Antibody substitutions against a Spo0A homolog

The surface covered by this antibody Fv combines a helix, a strand and an adjoining loop, with hydrophobic side chains set among charged ones. It belongs to a stage 0 sporulation protein A (Spo0A) homolog from Bacillota. All structures and binding effects here come from computed models of the complex, with nothing measured.

Target sequence: MEVIYSILFVDDEINVLNSLKRGVREESYKTFFALSGKEALEILEREEINVIITDAGMPEMNGLTLLNIVKKKYPHIVRMMLSGDSGMPQIGDSIKIGDVFKVINKPWKLEDELKVSIKEAIKYYKQQIK

Starting antibody: VH: EVQLVESGGGLVKPGGSLKLSCAASGFDFDDYTMSWVRQTPEKRLEWVATINDDGNPTYYPDSVKGRFTISRDNAKNSLYLQMSSLRSEDTAMYYCARQLLMPLGSYLMDYWGQGTSVTVSS VL: EIVLTQSPALMAASPGEKVTITCSVSLSGGPGLLFWYQQKSETSPKPWIYGADNRVSGVPVRFSGSGSGTSYSLTISSMEAEDAATYYCQQSQKYLMTFGGGTKLEIK

Here is the predicted structure of the unmutated complex.
């Protein structure tokens, strides 16, 4: 039986989510999209998600806050962050091993960075559940 | 238990060629990225090549790019390093290593073989 | 290009002494984790510590790691004879892997 992995993208900018949806439509994994941390948490309550990829700078619930909740509630979900040049990513000194699998800096290259990182995240997920 | 056994080392003259092999057992070889790492007579460790689990992509440092080719045969649980245009600075113990994917886009070499010695000398 | 500089290259410690070895990373390093390997004479390197404070299974609790950014250290709280070995730091960025020059630790 072929396992189909599910990826959740979280970003408060609809144009980013639409670009992501177009970019990954030919991939073998199932994709979900949320416009906020709150919507992402609602999706996690009802869907089996293997990888979550969130924007760092979101209103009300920023990406790091979202990922800390996911780490506590869904420890096997692989957590990734997209970091813009919005000035203050809290990633370097404040990110410890186990908090975030990977940080991708915006802007990214679809084939060279995002798709490769998603494949790595799925491989890491499989490594964790063995 | 994970085992990696290298072979094919020896004495070769500058400009010559040599093919190293690594036999893997005790794990699902085709699920792992593999690397070659060498240790010079001065005891420095130098990464030499990496190959993804399905054979692509491959990666090399500039020092060996164009001269060394990493390959694998997943049906035989075997990893290879074809070396050509060998130089005296390629003299080293060559290790086969299994990569473990770690957070932050990092790679740990969690199992190493015992190594095979390559000497490039006139 | 990332360069890892270990210090000291060689040191000796008596049983019970605290040992600290360092690894400096050029150009603030990438966001990747720093790894430590132990290599004893006539054997291949073994993974030892990863990240700031994570020991590989079986590594004695007297070993710890610390640091971030460009400066990292490995500490042995109380030296034992079996700890005599060469220690290497390593970091990867994307597909590039770089090792430090090694620190040979001897027992007095």
């Amino acid at each position: 039986m072929e396992v189909i992995y599910s990826i959740l993208f979280v970003d408060d900018e609809i144009n980013v989510l639409n670009s992501l949806k177009r970019g990954v439509r030919e991939e073998s994994y199932k994709t979900f999209f949320a416009l906020s941390g709150k919507e992402a948490l609602e999706i996690l309550e009802r869907e089996e998600i293997n990888v979550i990829i969130t924007d760092a700078g979101m209103p009300e619930m920023n990406g790091l806050t979202l990922l800390n909740i996911v780490k506590k509630k869904y420890p096997h979900i692989v957590r990734m962050m997209l970091s813009g040049d919005s000035g203050m990513p809290q990633i370097g000194d404040s990110i410890k091993i186990g908090d975030v699998f990977k940080v991708i800096n915006k802007p990214w290259k679809l084939e060279d960075e995002l798709k490769v990182s998603i494949k790595e995240a799925i491989k890491y997920y499989k490594q964790q559940i063995k | 238990e994970v085992q990696l056994v290298e072979s094919g080392g020896g004495l070769v003259k500058p400009g010559g060629s040599l093919k190293l092999s690594c036999a893997a057992s005790g794990f699902d070889f085709d699920d792992y990225t593999m690397s070659w790492v060498r240790q010079t007579p001065e005891k420095r460790l130098e990464w030499v090549a990496t190959i993804n689990d399905d054979g692509n992509p491959t990666y090399y440092p500039d020092s060996v790019k164009g001269r060394f080719t990493i390959s694998r045969d997943n049906a035989k649980n075997s990893l290879y390093l074809q070396m050509s245009s060998l130089r005296s600075e390629d003299t080293a113990m060559y290790y086969c290593a299994r990569q473990l994917l770690m957070p932050l886009g990092s790679y740990l070499m969690d199992y190493w073989g015992q190594g095979t010695s390559v000497t490039v000398s006139s | 290009e990332i360069v890892l500089t270990q210090s000291p290259a060689l040191m000796a410690a008596s049983p019970g002494e605290k040992v600290t070895i360092t690894c400096s990373v050029s150009l603030s390093g990438g966001p990747g984790l720093l790894f430590w390997y132990q290599q004893k004479s006539e054997t291949s390197p073994k993974p030892w510590i990863y990240g700031a404070d994570n020991r590989v299974s079986g590594v004695p609790v007297r070993f710890s790691g610390s640091g971030s950014g460009t400066s990292y250290s490995l500490t042995i709280s109380s030296m034992e004879a079996e700890d005599a070995a060469t220690y290497y730091c390593q970091q990867s960025q994307k597909y590039l892997m770089t090792f430090g020059g090694g620190t040979k630790l001897e027992i007095k």

Numbering is sequential along each chain, and antibody residues are marked heavy-chain or light-chain. Each variant is built on and compared with the incumbent, the best design so far.

What does heavy-chain Leu104→Glu/Gly105→Ser do? In CDR-H3, the leucine shares a backbone hydrogen bond with target Phe101, which the glycine only grazes.

Result: The pair is predicted to improve binding and is carried forward. The glutamate keeps the backbone bond, lies against target Ile91 and Lys102, and hydrogen-bonds to the backbone of target Val103. The serine bonds to target Lys102 and Glu120. These polar links probably anchor the loop, though neither substitution can be credited alone.

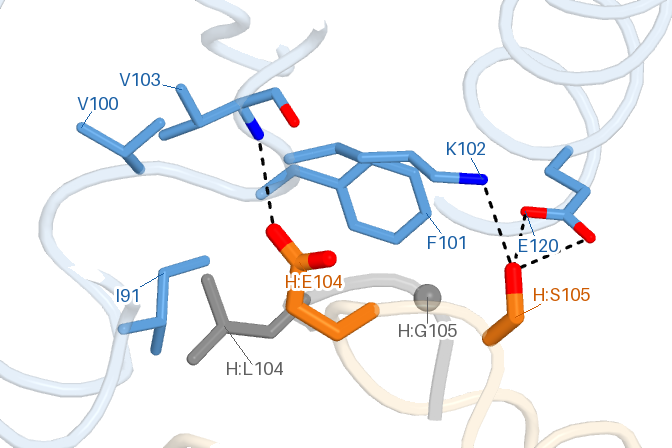
Heavy-chain Leu104→Glu/Gly105→Ser near target Phe101, Lys102, Val103 and Glu120, with old side chains gray, new ones orange and target residues blue. Dashes in these pictures mark polar contacts in a single prediction; the text goes by what most predictions agree on, which may be fewer bonds.

How does heavy-chain Tyr32→Phe/light-chain Gly51→Ile fare? The CDR-H1 tyrosine brushes target Lys130, and the CDR-L2 glycine just reaches target Ile97.

Result: Favored by the calculation, this variant becomes the incumbent. The phenylalanine only skims target Lys123, while the isoleucine packs against target Ile97, which heavy-chain Pro103 releases. Better hydrophobic cover there may explain the gain, but the two effects are not separated.

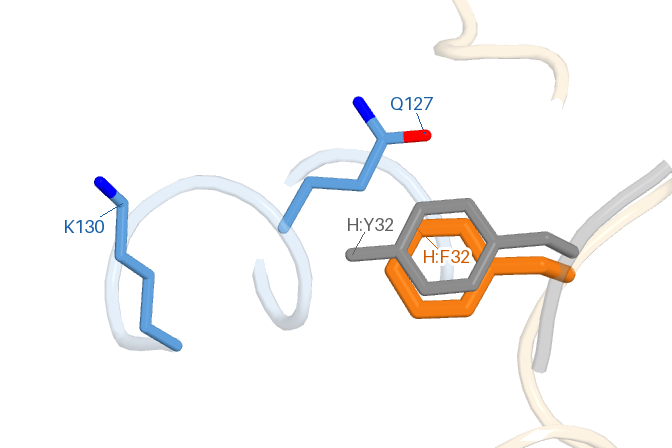
Heavy-chain Tyr32→Phe with target Gln127 and Lys130.

What follows from heavy-chain Leu101→Phe? This CDR-H3 leucine nestles among target Phe101, Glu120 and Lys123, and its backbone bonds to target Gln127.

Result: The substitution is predicted to impair binding severely and is dropped. No reliable arrangement of the complex emerges, so crowding by the larger, rigid ring is only a guess.

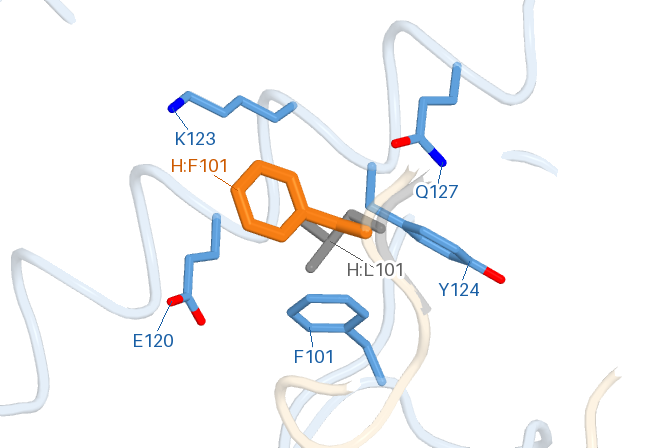
Heavy-chain Leu101→Phe with target Phe101, Glu120 and Lys123.

What happens with the charge reversal heavy-chain Glu104→Arg? The glutamate rests on target Ile91 and Lys102 and bonds to the backbones of target Phe101 and Val103.

Result: The calculation strongly disfavors it, and the glutamate stays. Arginine keeps the backbone bond to target Phe101 and meets target Ile97, but loses the other contacts. Heavy-chain Leu101 also stops packing against target Phe101. Arginine cannot accept hydrogen bonds as a carboxylate does, and target Lys102 probably repels it.

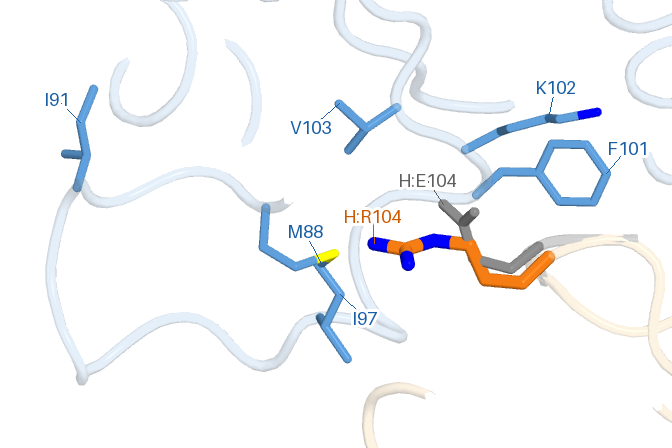
Heavy-chain Glu104→Arg with target Ile97, Phe101, Lys102 and Val103.

What is the effect of light-chain Ile51→Tyr, where the isoleucine leans on target Ile97?

Result: Predicted binding is essentially unchanged, so the incumbent stands. Tyrosine covers the same residue, suggesting that either an aliphatic or an aromatic surface serves here.

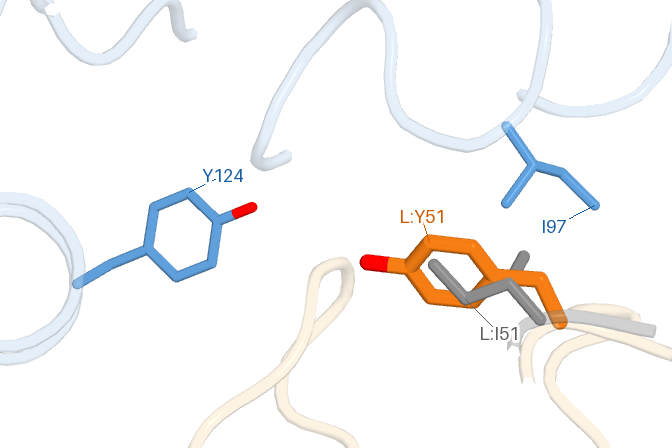
Light-chain Ile51→Tyr with target Ile97 and Tyr124.

How does heavy-chain Leu101→Asn compare? It puts a polar amide where leucine meets target Phe101, Glu120 and Lys123 and bonds to target Gln127.

Result: This variant is heavily disfavored by the calculation and set aside. Asparagine retains the contacts with target Lys123 and Gln127 but loses target Phe101 and Glu120. A new hydrogen bond from heavy-chain Asn52 to target Lys123 apparently cannot replace the lost nonpolar packing.

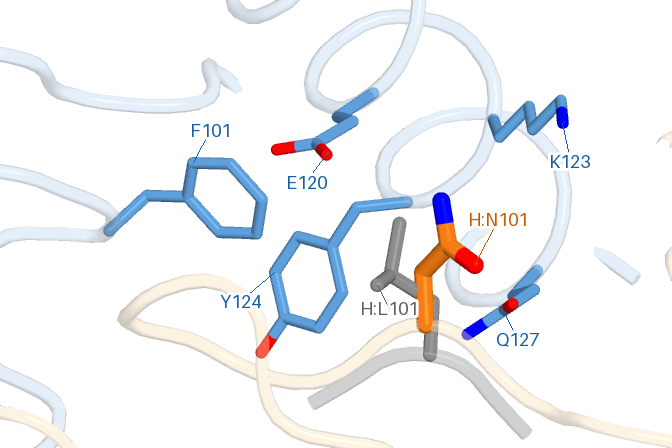
Heavy-chain Leu101→Asn with target Phe101, Glu120, Lys123 and Gln127.

What comes of heavy-chain Asp31→Tyr/Leu100→Lys? The CDR-H1 aspartate lightly touches target Lys123 and Lys126, and the CDR-H3 leucine lies against target Gln127.

Result: Together they are predicted to impair binding, and neither is kept. Tyrosine packs against target Lys126, while the new lysine hardly reaches target Gln127. Heavy-chain Phe32, Asn52 and Pro103 gain contacts with target Gln127, Lys123 and Gly98, respectively. The contacts do not readily explain the decline, though removing a negative charge near lysines may contribute.

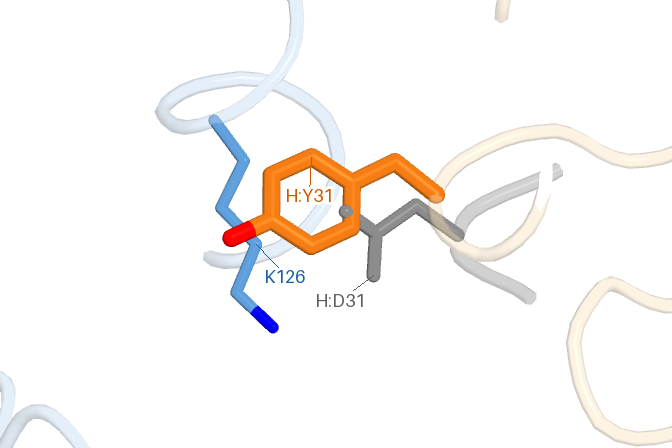
Heavy-chain Asp31→Tyr with target Lys126.

What does heavy-chain Ser105→Ile/light-chain Pro31→Leu do? The serine hydrogen-bonds to target Lys102 and Glu120, and the CDR-L1 proline grazes target Ile91 and Ile97.

Result: Predicted binding is greatly impaired, and the incumbent remains. The antibody cannot be placed with confidence. Trading a small hydroxyl group for branched hydrocarbon beside charged residues is a plausible cause, but losing the proline could also matter.

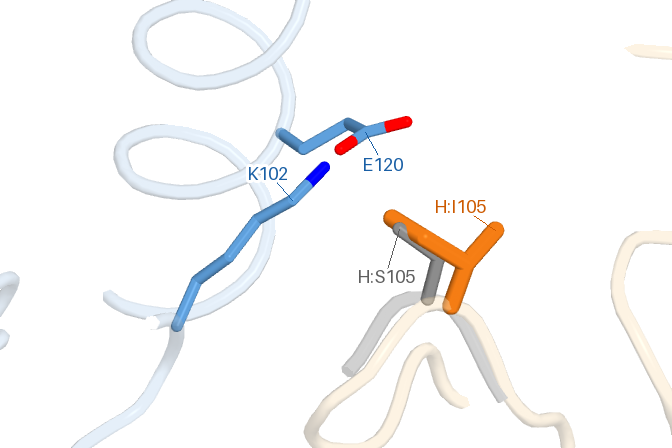
Heavy-chain Ser105→Ile with target Lys102 and Glu120.

What about heavy-chain Gln99→Leu, at a CDR-H3 position with no consistent target contact?

Result: The calculation favors the leucine, which joins the incumbent. It has no lasting target contact either, so the contacts leave the gain unexplained. It might help support the loop's shape.

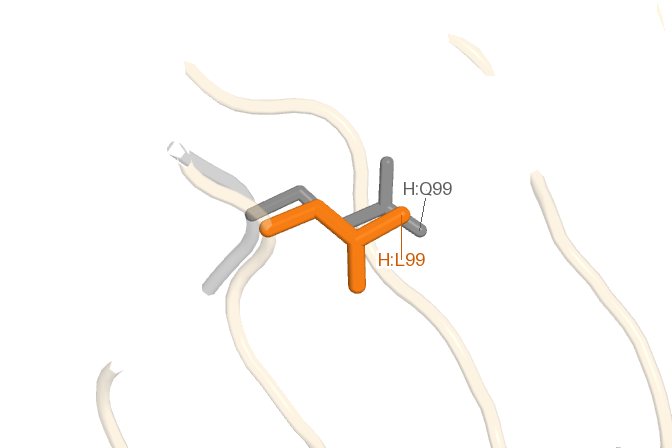
Heavy-chain Gln99→Leu, with no target residue near enough to draw.

How does heavy-chain Leu100→Lys/light-chain Pro31→Thr fare? The leucine rests on target Gln127, and the proline brushes target Ile97.

Result: The calculation is about neutral, and the pair is not adopted. Lysine only skims target Gln127, and threonine touches target Ile97 as faintly as proline does. Both contacts seem peripheral.

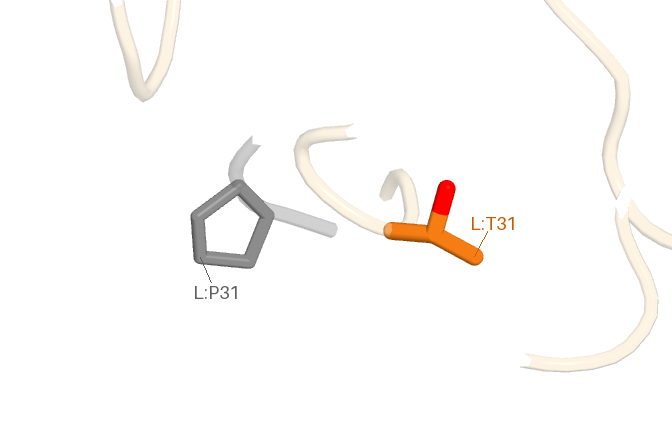
Light-chain Pro31→Thr, with the old binder overlaid on the new pose and no target residue near enough to draw.

What follows from heavy-chain Glu104→Tyr/Ser105→His? The glutamate engages target Phe101, Lys102 and Val103, and the serine bridges target Lys102 and Glu120.

Result: The pair is predicted to impair binding sharply and is discarded. Tyrosine keeps the backbone bond to target Phe101 and spreads over it and target Met88, Ile97, Lys102 and Val103. Histidine packs against and bonds to target Glu120. The hydrogen bonds to target Val103 and Lys102 vanish, suggesting that specific polar pairing matters more here than broad contact.

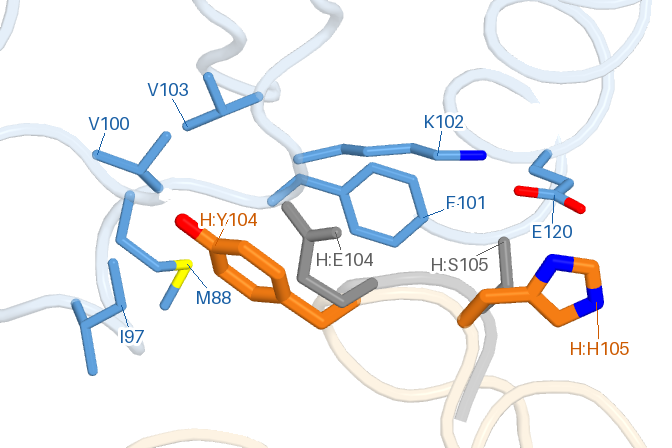
Heavy-chain Glu104→Tyr/Ser105→His with target Met88, Ile97, Phe101, Lys102, Val103 and Glu120.

What happens with heavy-chain Thr33→Val/Glu104→Arg? The CDR-H1 threonine hydrogen-bonds to target Lys123, while the glutamate holds target Phe101, Lys102 and Val103.

Result: Strongly disfavored by the calculation, this variant leaves the incumbent in place. Valine, lacking a hydroxyl, merely brushes target Lys123, and arginine keeps only the backbone bond to target Phe101. Light-chain Asp53 also loses its salt bridge to target Lys96. Given its earlier effect alone, arginine could account for the decline, so the cost of valine is unknown.

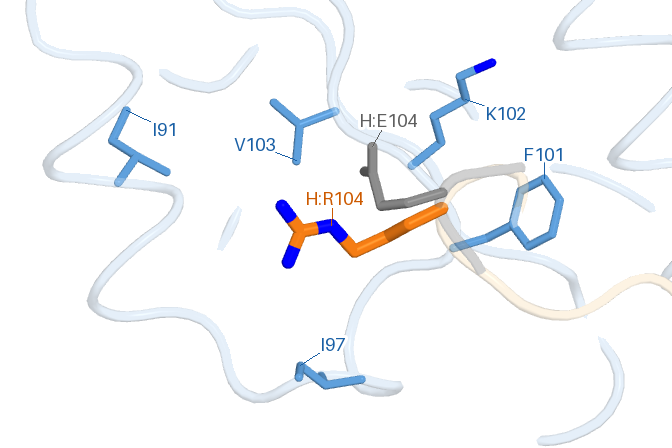
Heavy-chain Glu104→Arg with target Ile91, Phe101, Lys102 and Val103.

What does heavy-chain Leu100→Lys do by itself, replacing the leucine that lies against target Gln127?

Result: Predicted binding holds about level, and the leucine stays. Lysine again makes only glancing contact with target Gln127, so this packing appears dispensable. That points to heavy-chain Asp31→Tyr as the likelier cause of their earlier joint decline, although the incumbent has since changed.

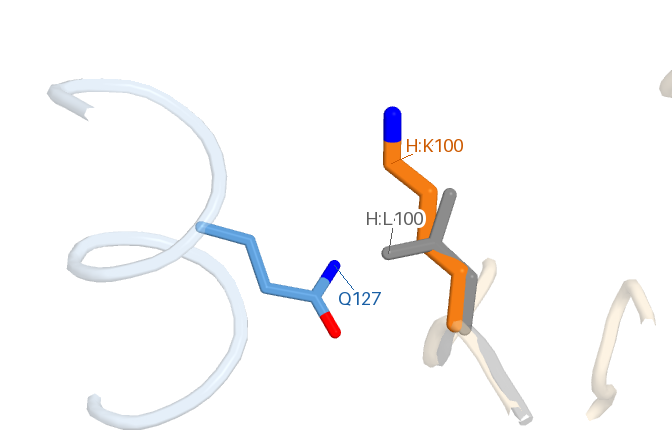
Heavy-chain Leu100→Lys with target Gln127.

How does heavy-chain Leu101→Tyr/Pro103→Tyr compare? The leucine contacts target Phe101, Glu120, Lys123 and Gln127, and the CDR-H3 proline sits against target Phe101 and Tyr124.

Result: The calculation disfavors the pair by a wide margin, and it is not kept. There is no trustworthy model of its contacts. Two large rings may overfill the site, consistent with phenylalanine at heavy-chain position 101, but the proline's share cannot be isolated.

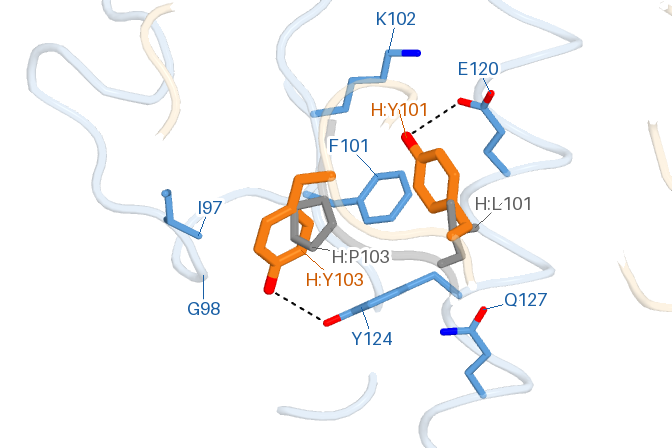
Heavy-chain Leu101→Tyr/Pro103→Tyr with target Phe101, Glu120, Tyr124 and Gln127.

The best design overall carries heavy-chain Tyr32→Phe/Gln99→Leu/Leu104→Glu/Gly105→Ser and light-chain Gly51→Ile. It is predicted to bind far better than the starting antibody, with moderate confidence in the modelled interface.

Final antibody: VH: EVQLVESGGGLVKPGGSLKLSCAASGFDFDDFTMSWVRQTPEKRLEWVATINDDGNPTYYPDSVKGRFTISRDNAKNSLYLQMSSLRSEDTAMYYCARLLLMPESSYLMDYWGQGTSVTVSS VL: EIVLTQSPALMAASPGEKVTITCSVSLSGGPGLLFWYQQKSETSPKPWIYIADNRVSGVPVRFSGSGSGTSYSLTISSMEAEDAATYYCQQSQKYLMTFGGGTKLEIK

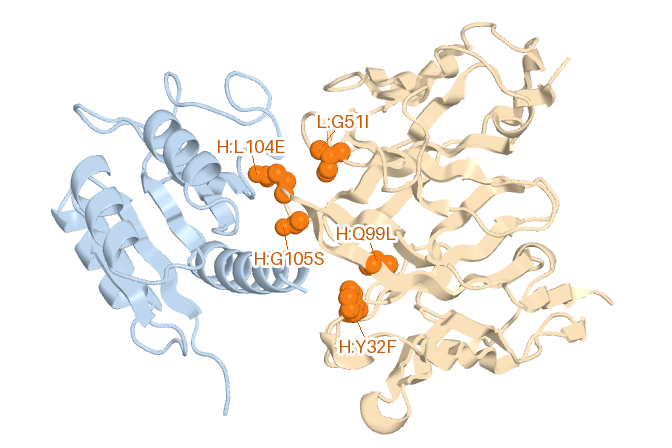
The final complex, with the target pale blue, the binder pale orange and side chains that differ from the start as orange spheres.

Against this target, the predictions favor an interface carried by CDR-H3. Heavy-chain position 101 suits a medium-sized aliphatic side chain, leucine, against target Phe101, Glu120 and Lys123, with heavy-chain Pro103 packing nearby. Heavy-chain positions 104 and 105 suit an acid followed by a small hydroxyl side chain, supplying hydrogen bonds to target Lys102, Val103 and Glu120.

Around this core, heavy-chain Thr33 and Asp53 pair with target Lys123, and light-chain Asp53 with target Lys96. The calculation prefers leucine to glutamine at heavy-chain position 99, and accepts leucine or lysine at heavy-chain position 100 and isoleucine or tyrosine at light-chain position 51. The predictions argue against an aromatic ring or asparagine at heavy-chain position 101 and arginine at heavy-chain position 104. On the weaker evidence of paired substitutions, they also discourage bulky replacements at heavy-chain positions 104 and 105 and the loss of heavy-chain Asp31.